# Designing a nanobody against a YbjN domain protein

The target is a YbjN domain-containing protein from Micrococcales, and the sequence here may be just one domain of it.

Target sequence: MGLFSKHDAPERTPQQTPEPRELAPLTHERITATLDAHGYRYAIDGDGDIGGIWDDHVFYFVRIGADREFLQVRGRWTRPLSAEHYLEVLEVANTWNTEKVFPKTYVRVEDDLLGVYAEHAVDYRPGVSDSQLDQHLGCAVSTALAFFSHLDEQYPQAVEEHRALAAAARAAASASDDADEPGRA

The binder is a nanobody (VHH), starting as: DVQLVESGGGLVQPGGSLRLSCAASGDTFAIFRMGWYRQAPGKQRELVATIFLGGSTRYADSVKGRFTISRDNAKNTVYLQMNSLRPEDTAVYYCNANKLNKDLRSKSYWGQGTLVTVSS

Structure prediction before any mutation:
């Protein structure tokens, strides 16, 4: 999980062969089959929703709309960042939305922290071919990760704090039997 | 549909130590934050410590340097090591988890609590 890098941005066009591409309704199973074809690990949560984690960022792949005819790929940037940065991050997201085609980005204040989000939605009422679904899922994930990497570049202290704490926790877990702290492990 | 079970509470003398554990079970995908809150009699529930999916931690000022939160992702378990305990740390300690659903909305889950009493 999280095997997707910013180098994997989709560069393919859907038109690669003269063979006809059958349009079919979006289904839960077609989404999971597409993720499987990419080698992406995913989980099904207790509500039956499809999710994954890339670079510690949480993603969901949902069908929405009255007839569940829209695909929405939703991602959340998971670095902790104080709500005091709200206006700065709002400007970063707005600039991204102004200058980039994908993804849709937005920010919420969530108590004393920020939630920063990237989303991609496609209307499949007419149906979708397998090659289109593949391209759209790849685009959604890769462009969200590109935005999240851009945030990491803007807030390197949040990334360094995140990585340092993760490294300390990993080191403490591997050394837990050495009793370097009482009751730890 | 996430269950949290705390353990490790008890009676301890001032200056002593306790280690609390909280095991999460059920639908644990996309738990992005787990933590400990406490509530003393007659007071509001207050944050003690949180740990995020990638390992970042945050602490209440009153416990910094004395308490350490950690986790074991393989066991879906969070620990609170409490050192240098003081009478004012006496409270019911509650485990909390925040899980993102498909709408990227956070839902909060709470354990039943475990009592910590610091008294000579």
């Amino acid at each position: 999980m999280g095997l997707f890098s910013k180098h994997d941005a989709p560069e393919r066009t859907p038109q690669q062969t003269p063979e006809p591409r059958e349009l079919a309704p979006l289904t839960h199973e077609r989404i999971t089959a597409t993720l499987d074809a990419h080698g992406y690990r995913y989980a099904i949560d207790g509500d039956g929703d499809i999710g994954g984690i890339w670079d510690d960022h949480v993603f969901y792949f949902v069908r929405i709309g009255a007839d569940r005819e829209f695909l929405q790929v939703r991602g959340r940037w998971t670095r902790p960042l104080s709500a005091e940065h709200y206006l700065e991050v709002l400007e970063v997201a707005n600039t991204w939305n102004t200058e980039k085609v994908f993804p849709k980005t937005y920010v919420r204040v969530e108590d004393d922290l920020l939630g920063v989000y990237a989303e991609h939605a496609v209307d499949y009422r007419p149906g979708v071919s397998d090659s289109q679904l593949d391209q759209h899922l790849g685009c959604a994930v890769s462009t969200a990760l590109a935005f999240f990497s851009h945030l990491d570049e803007q807030y390197p202290q949040a990334v360094e704090e995140h990585r340092a704490l993760a490294a300390a926790a990993r080191a403490a877990a591997s050394a837990s039997d050495d009793a370097d702290e009482p009751g730890r492990a | 549909d996430v269950q949290l079970v705390e353990s490790g509470g008890g009676l301890v003398q001032p200056g002593g130590s306790l280690r609390l554990s909280c095991a999460a079970s059920g639908d644990t995908f996309a738990i992005f934050r787990m933590g400990w809150y406490r509530q003393a009699p007659g007071k509001q529930r207050e944050l003690v410590a949180t740990i995020f999916l990638g390992g970042s931690t945050r602490y209440a000022d009153s416990v910094k340097g004395r308490f350490t939160i950690s986790r074991d992702n393989a066991k879906n378990t969070v620990y609170l090591q409490m050192n240098s305990l003081r009478p004012e740390d006496t409270a019911v300690y509650y485990c909390n988890a925040n899980k993102l659903n498909k709408d990227l909305r956070s839902k909060s889950y709470w354990g039943q609590g475990t009592l910590v009493t610091v008294s000579s």

The site is a set of strands bearing nonpolar, aromatic and charged side chains, bordered by loops and a helix. All structures and effects described here come from computation, with none measured by experiment.

Each candidate is compared with the parent sequence, the best design up to that point. Swapped residues always belong to the nanobody, whose binding loops are CDR1, CDR2 and CDR3. Numbering runs sequentially along each chain and follows no antibody scheme.

## The binding loops against the target's strands

What does F32->L do in CDR1?

Prediction: The candidate ranks worse. F32 only grazes target R76, yet with leucine the complex cannot be modelled reliably. So light a contact does not explain the loss.

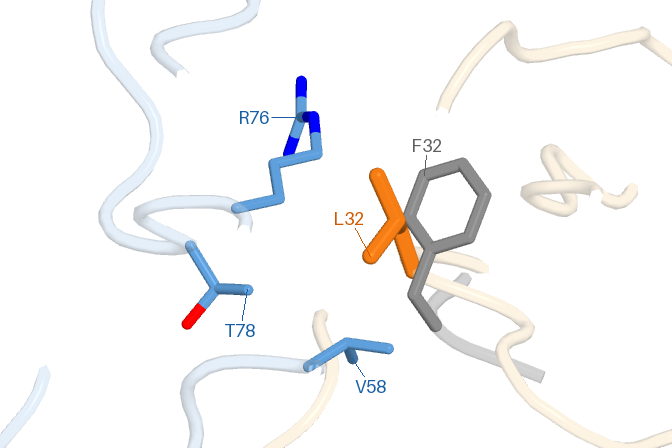
F32->L near target V58, R76 and T78, with the old side chain gray, the new one orange and target residues blue. In every panel, a dashed line is a polar contact in that particular model; the discussion ignores those that don't recur across predictions.

How does CDR3 take D103->Y together with L104->M?

Prediction: The pair is advantageous and enters the parent sequence. Position 103 gives up its salt bridge to target R74. M104 keeps leucine's contacts with target R74, G75 and Y117, reaches F59 and Y60, and hydrogen-bonds through its backbone to R108. The pose shifts, bringing binder L53 against target I53. Wider packing may outweigh the lost charge pair, though neither swap can be credited alone.

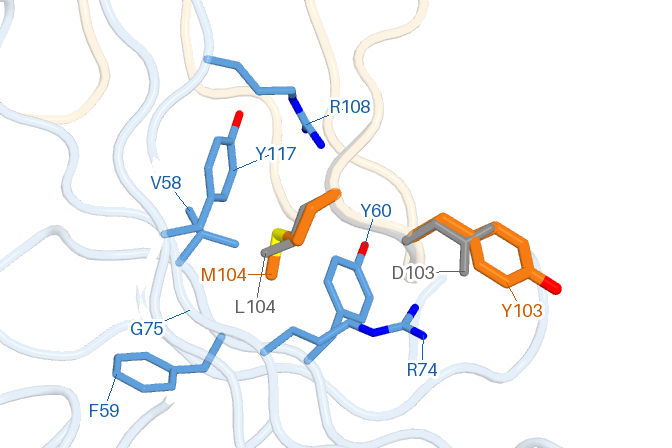
D103->Y and L104->M with target F59, Y60, R74, G75, R108 and Y117.

What follows from T57->L in CDR2 plus K102->W in CDR3?

Prediction: Computed affinity falls steeply, and no dependable binding arrangement emerges. T57 lightly touches target E161 and L165, while K102 lies along Y60 and V62 and forms a salt bridge with D49. Tryptophan cannot make that bridge and may be too bulky, but leucine could share the blame.

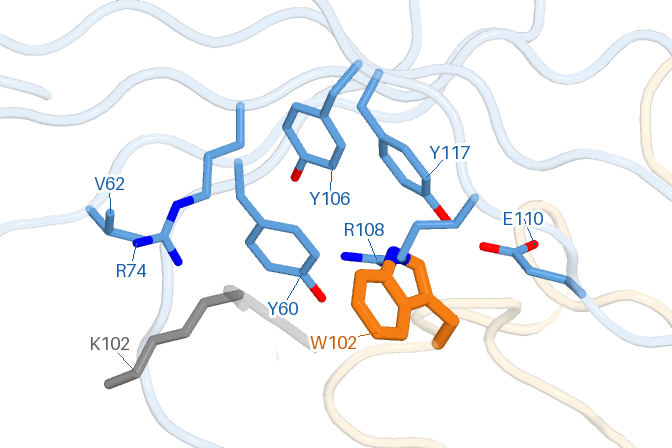
K102->W laid onto the parent's pose, near target Y60, V62 and R74.

## CDR2 beside the target's helix and loops

What happens with G55->T in CDR2?

Prediction: It ranks worse. Both residues just brush target H162 and A166, so contacts offer no explanation. The loop may need a backbone shape that glycine adopts more easily.

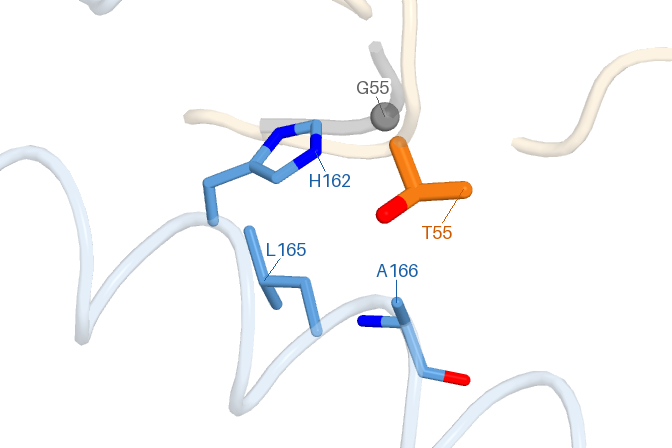
G55->T beside target H162, L165 and A166.

How do S56->E in CDR2 and K102->S in CDR3 fare together?

Prediction: The candidate ranks better and becomes the parent sequence. E56 stays against target P80 and adds a salt bridge to R79. S102 replaces lysine's bridge to target D49 with a hydrogen bond, lets go of V62, and retains Y60 and the backbone bond to R74. The pose moves, and M104 leaves target F59. Either swap may drive the gain.

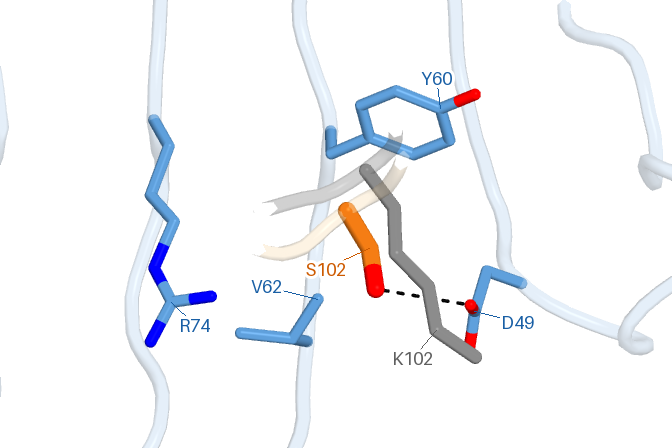
K102->S with target D49, Y60, V62 and R74.

What about L53->I in CDR2?

Prediction: It is strongly damaging here. Binder L53 rests against target I53 and D56, whereas the isoleucine version finds no trustworthy pose. Branching nearer the backbone may fit poorly in this parent's arrangement.

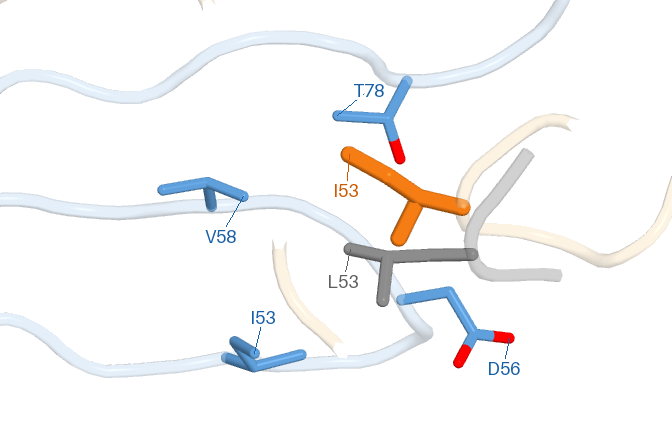
L53->I laid onto the parent's pose, near target I53, D56, V58 and T78.

## CDR1, CDR2 and their neighbours at the site

What does F32->I bring to CDR1?

Prediction: Modelled affinity rises, and the swap is kept. F32 by now leans on target R76, while isoleucine only skims V58, R76 and T78. The pose adjusts, and binder E56 gains a backbone hydrogen bond to target H162. Since leucine ranked worse in an earlier parent, the benefit may lie in how isoleucine's shape seats the loops.

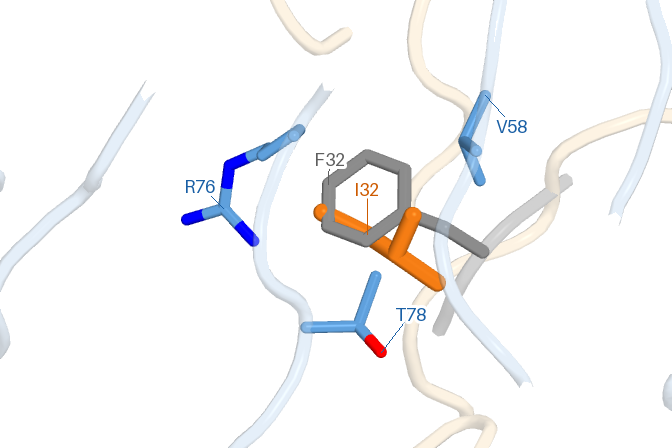
F32->I with target V58, R76 and T78.

What if R33->I in CDR1 is combined with L53->I?

Prediction: This pair ranks better and is carried forward. Position 33 has no lasting target contact before or after. Binder I53 holds target I53 and D56 and adds T78. As the pose shifts, binder A30 leaves target Y60 and E56 loses its backbone bond to H162. L53->I was damaging earlier, so its effect appears to depend on its surroundings, perhaps I32, I33 or both.

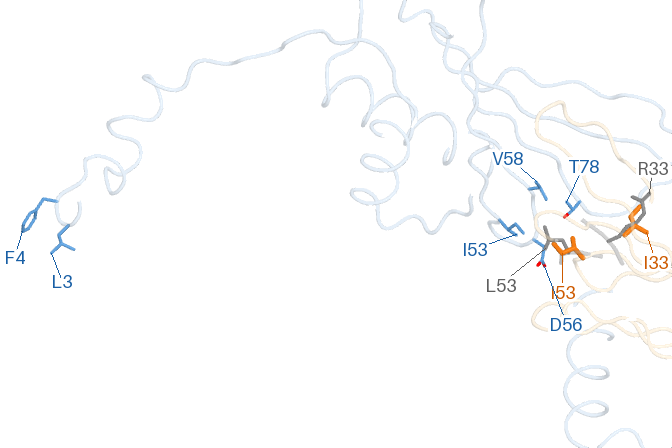
R33->I and L53->I, with target residues including I53, D56, V58 and T78.

How does I32->M compare?

Prediction: It ranks far worse. I32 now sits against target R76, and methionine leaves the pose uncertain. Like leucine, it lacks a branch next to the backbone, and may support the loop less well than isoleucine or phenylalanine's rigid ring.

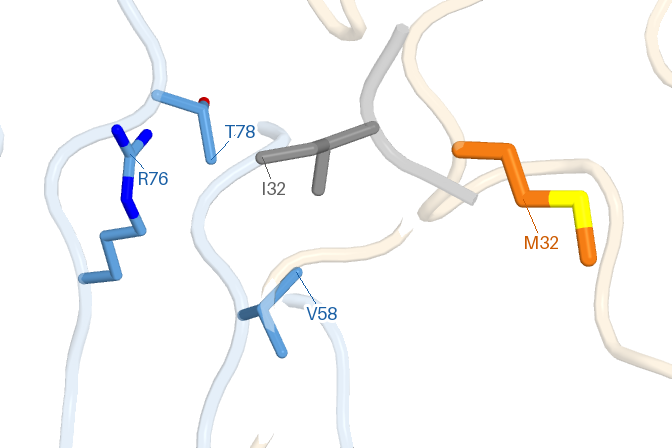
I32->M laid onto the parent's pose, near target V58, R76 and T78.

What comes of G55->N with S102->M?

Prediction: Expected affinity falls. N55 loses glycine's faint contact with target H162 and L165. M102 reaches target V62 but cannot reproduce serine's hydrogen bond to D49. Losing that bond or the glycine could each be costly.

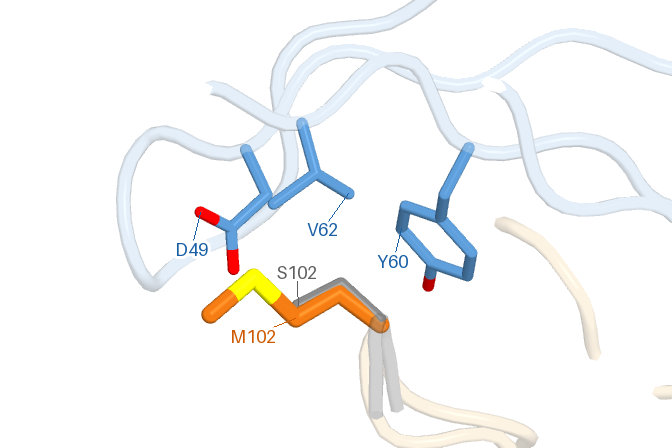
S102->M with target D49, Y60 and V62.

How does CDR2 respond to I53->V and T57->H?

Prediction: The combination is damaging. The shorter valine loses target I53 and only brushes D56 and T78. Position 57 trades a faint contact with target L165 for one with H162. Thinner packing at 53 is a plausible cause, though it is not isolated.

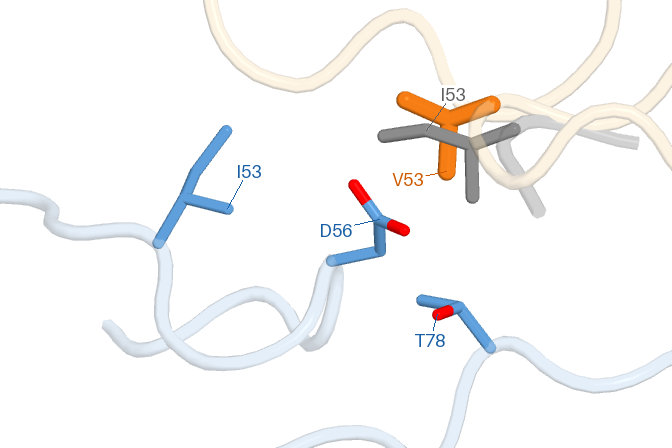
I53->V with target I53, D56 and T78.

## CDR3 and CDR1 around target Y60

What do S102->K and M104->F do together in CDR3?

Prediction: The candidate ranks far worse. K102 restores the salt bridge to target D49, and F104 adds target V58, Y60 and R76 but loses the backbone bond to R108. In the shifted pose, binder E56 leaves target H162 and L100 leaves R76. Lysine served in earlier parents, so crowding by the ring is a reasonable, unconfirmed suspect.

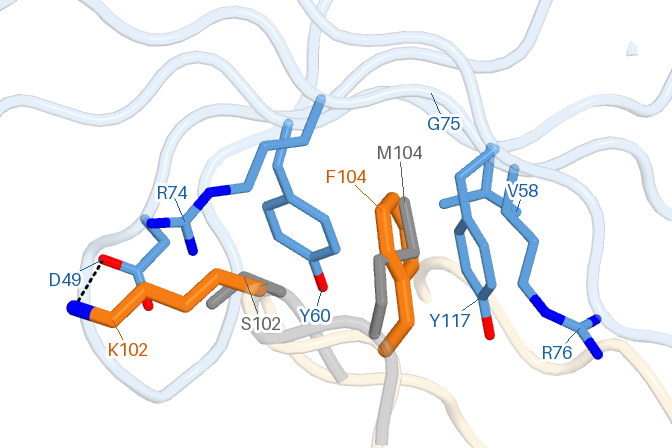
S102->K and M104->F with target D49, V58, Y60, R74, R76 and Y117.

Where do A30->F in CDR1 and T57->Y in CDR2 lead?

Prediction: Modelled affinity drops. A30 touches target V58, while F30 also covers D45, G51, G52, I53 and Y60. Y57 settles against target L165 and hydrogen-bonds to the backbone of A166. The pose changes, bringing binder F52 and E56 to target R79 and M104 to Y60, but binder F29 loses G51, G52 and Y60. The new ring seems to compete for a surface F29 already fills.

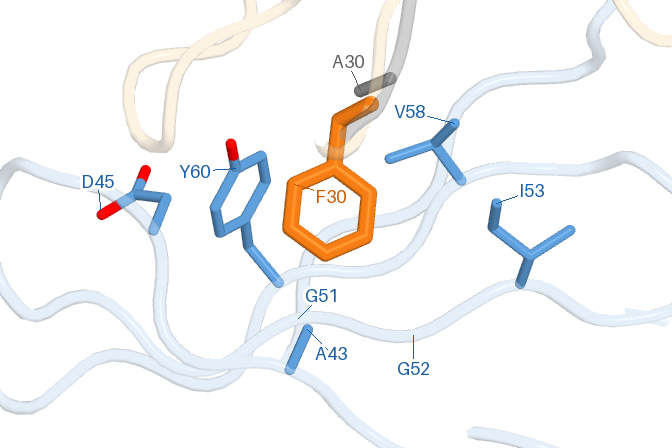
A30->F with target D45, G51, G52, I53, V58 and Y60.

What is the effect of S102->F alone?

Prediction: It is severely damaging. Phenylalanine adds target V62, and binder M104 gains Y60 and R76, but both the hydrogen bond to D49 and the backbone bond to R74 disappear. Extra nonpolar contact apparently cannot replace these polar links.

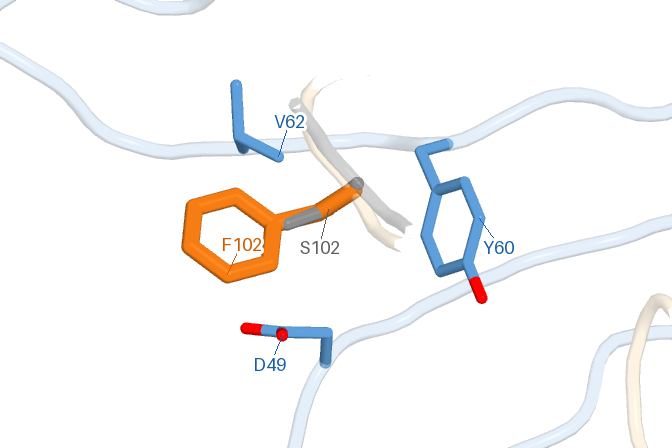
S102->F with target D49, Y60 and V62.

And M104->G?

Prediction: Computed affinity falls sharply. Glycine keeps the backbone bond to target R108 and adds one to Y117, but methionine's packing against R74, G75 and Y117 is gone and the pose moves. This suggests the side chain itself matters.

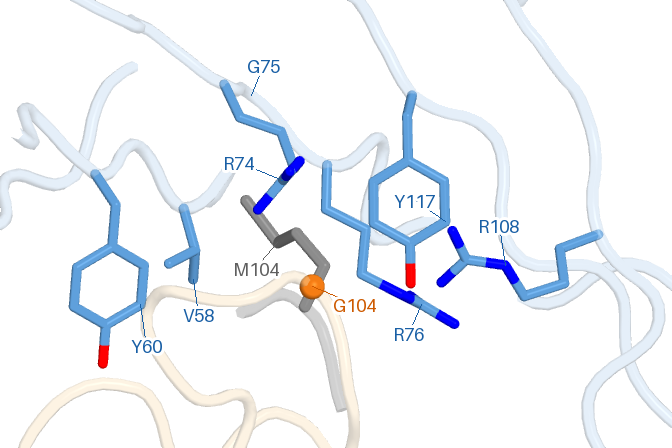
M104->G with target residues including R74, G75, R108 and Y117.

What does N101->A change in CDR3?

Prediction: It ranks far worse, with an altered pose. Both residues merely graze target Y60, so the contacts leave this unexplained. Asparagine may help hold the loop's shape.

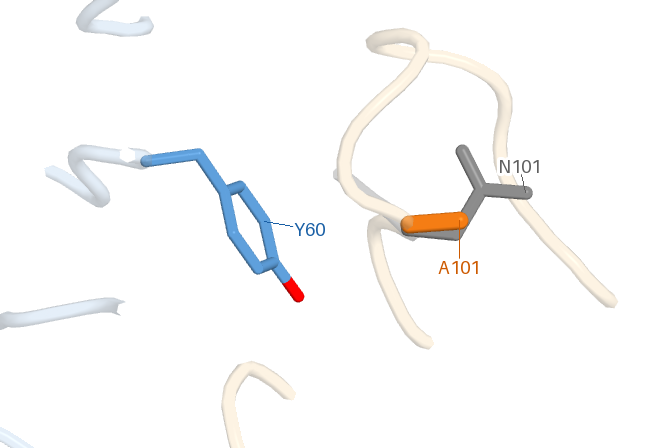
N101->A beside target Y60.

How does G55->T fare alongside M104->Q?

Prediction: The pair is highly damaging. T55 loses glycine's light touch on the target's helix. Q104 keeps target R74 and hydrogen-bonds to Y106, but abandons G75, Y117 and the backbone bond to R108. The pose shifts, binder E56 moves from target H162 to V159, and S102 loses its backbone bond to R74. A polar amide may suit methionine's place poorly, although G55->T also ranked worse alone.

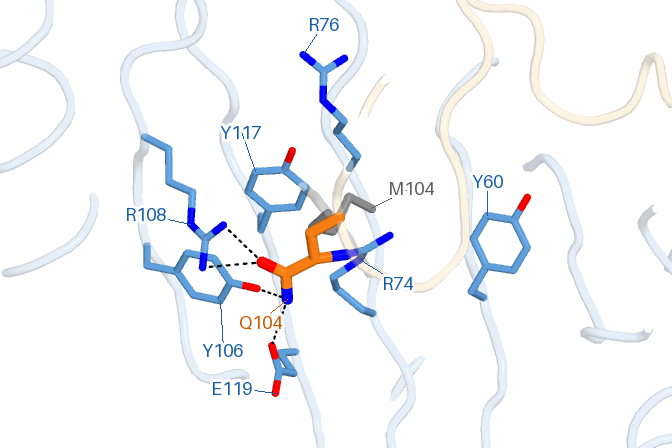
M104->Q with target R74, Y106, R108 and Y117.

## The interface as a whole

The best design is the parent sequence formed by R33->I with L53->I, which also carries F32->I, S56->E, K102->S, D103->Y and L104->M. It ranks far better than the start, and its interface is predicted with confidence.

Final sequence: DVQLVESGGGLVQPGGSLRLSCAASGDTFAIIIMGWYRQAPGKQRELVATIFIGGETRYADSVKGRFTISRDNAKNTVYLQMNSLRPEDTAVYYCNANKLNSYMRSKSYWGQGTLVTVSS

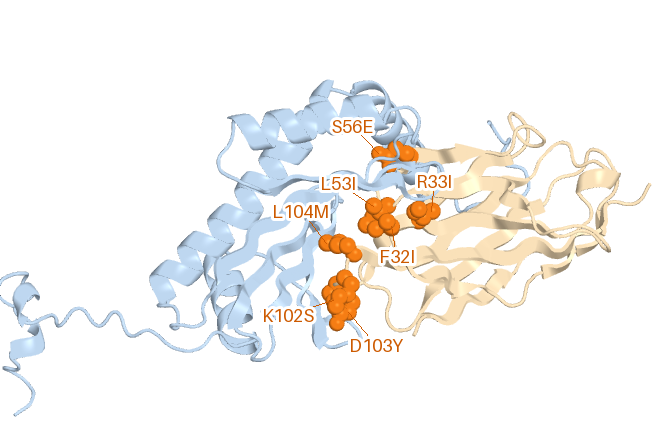
The final complex, target pale blue and binder pale orange, with side chains that differ from the start as orange spheres.

In CDR3, the predictions favor a small polar side chain at 102 bonding to target D49, and a flexible nonpolar methionine at 104 against R74, G75 and Y117. Backbone bonds from binder L100, S102 and M104 to target Y60, R74 and R108 anchor the loop, and N101 is best retained.

In CDR1, they favor leaving aromatic F29 across target G51, G52, I53 and Y60, with a small neighbour at 30 and isoleucine at 32 against R76. In CDR2, binder F52 and E56 meet target P80, while isoleucine at 53, in the company of I32 and I33, covers target I53, D56 and T78. Glycine is preferred at 55.

The predictions discourage aromatic rings at 102, leucine or methionine at 32, and removing the side chain at 104. With less certainty, since they come in pairs, they also disfavor phenylalanine at 30 or 104, glutamine at 104, valine at 53 and larger residues at 57. Added contacts tend not to pay when they displace existing ones.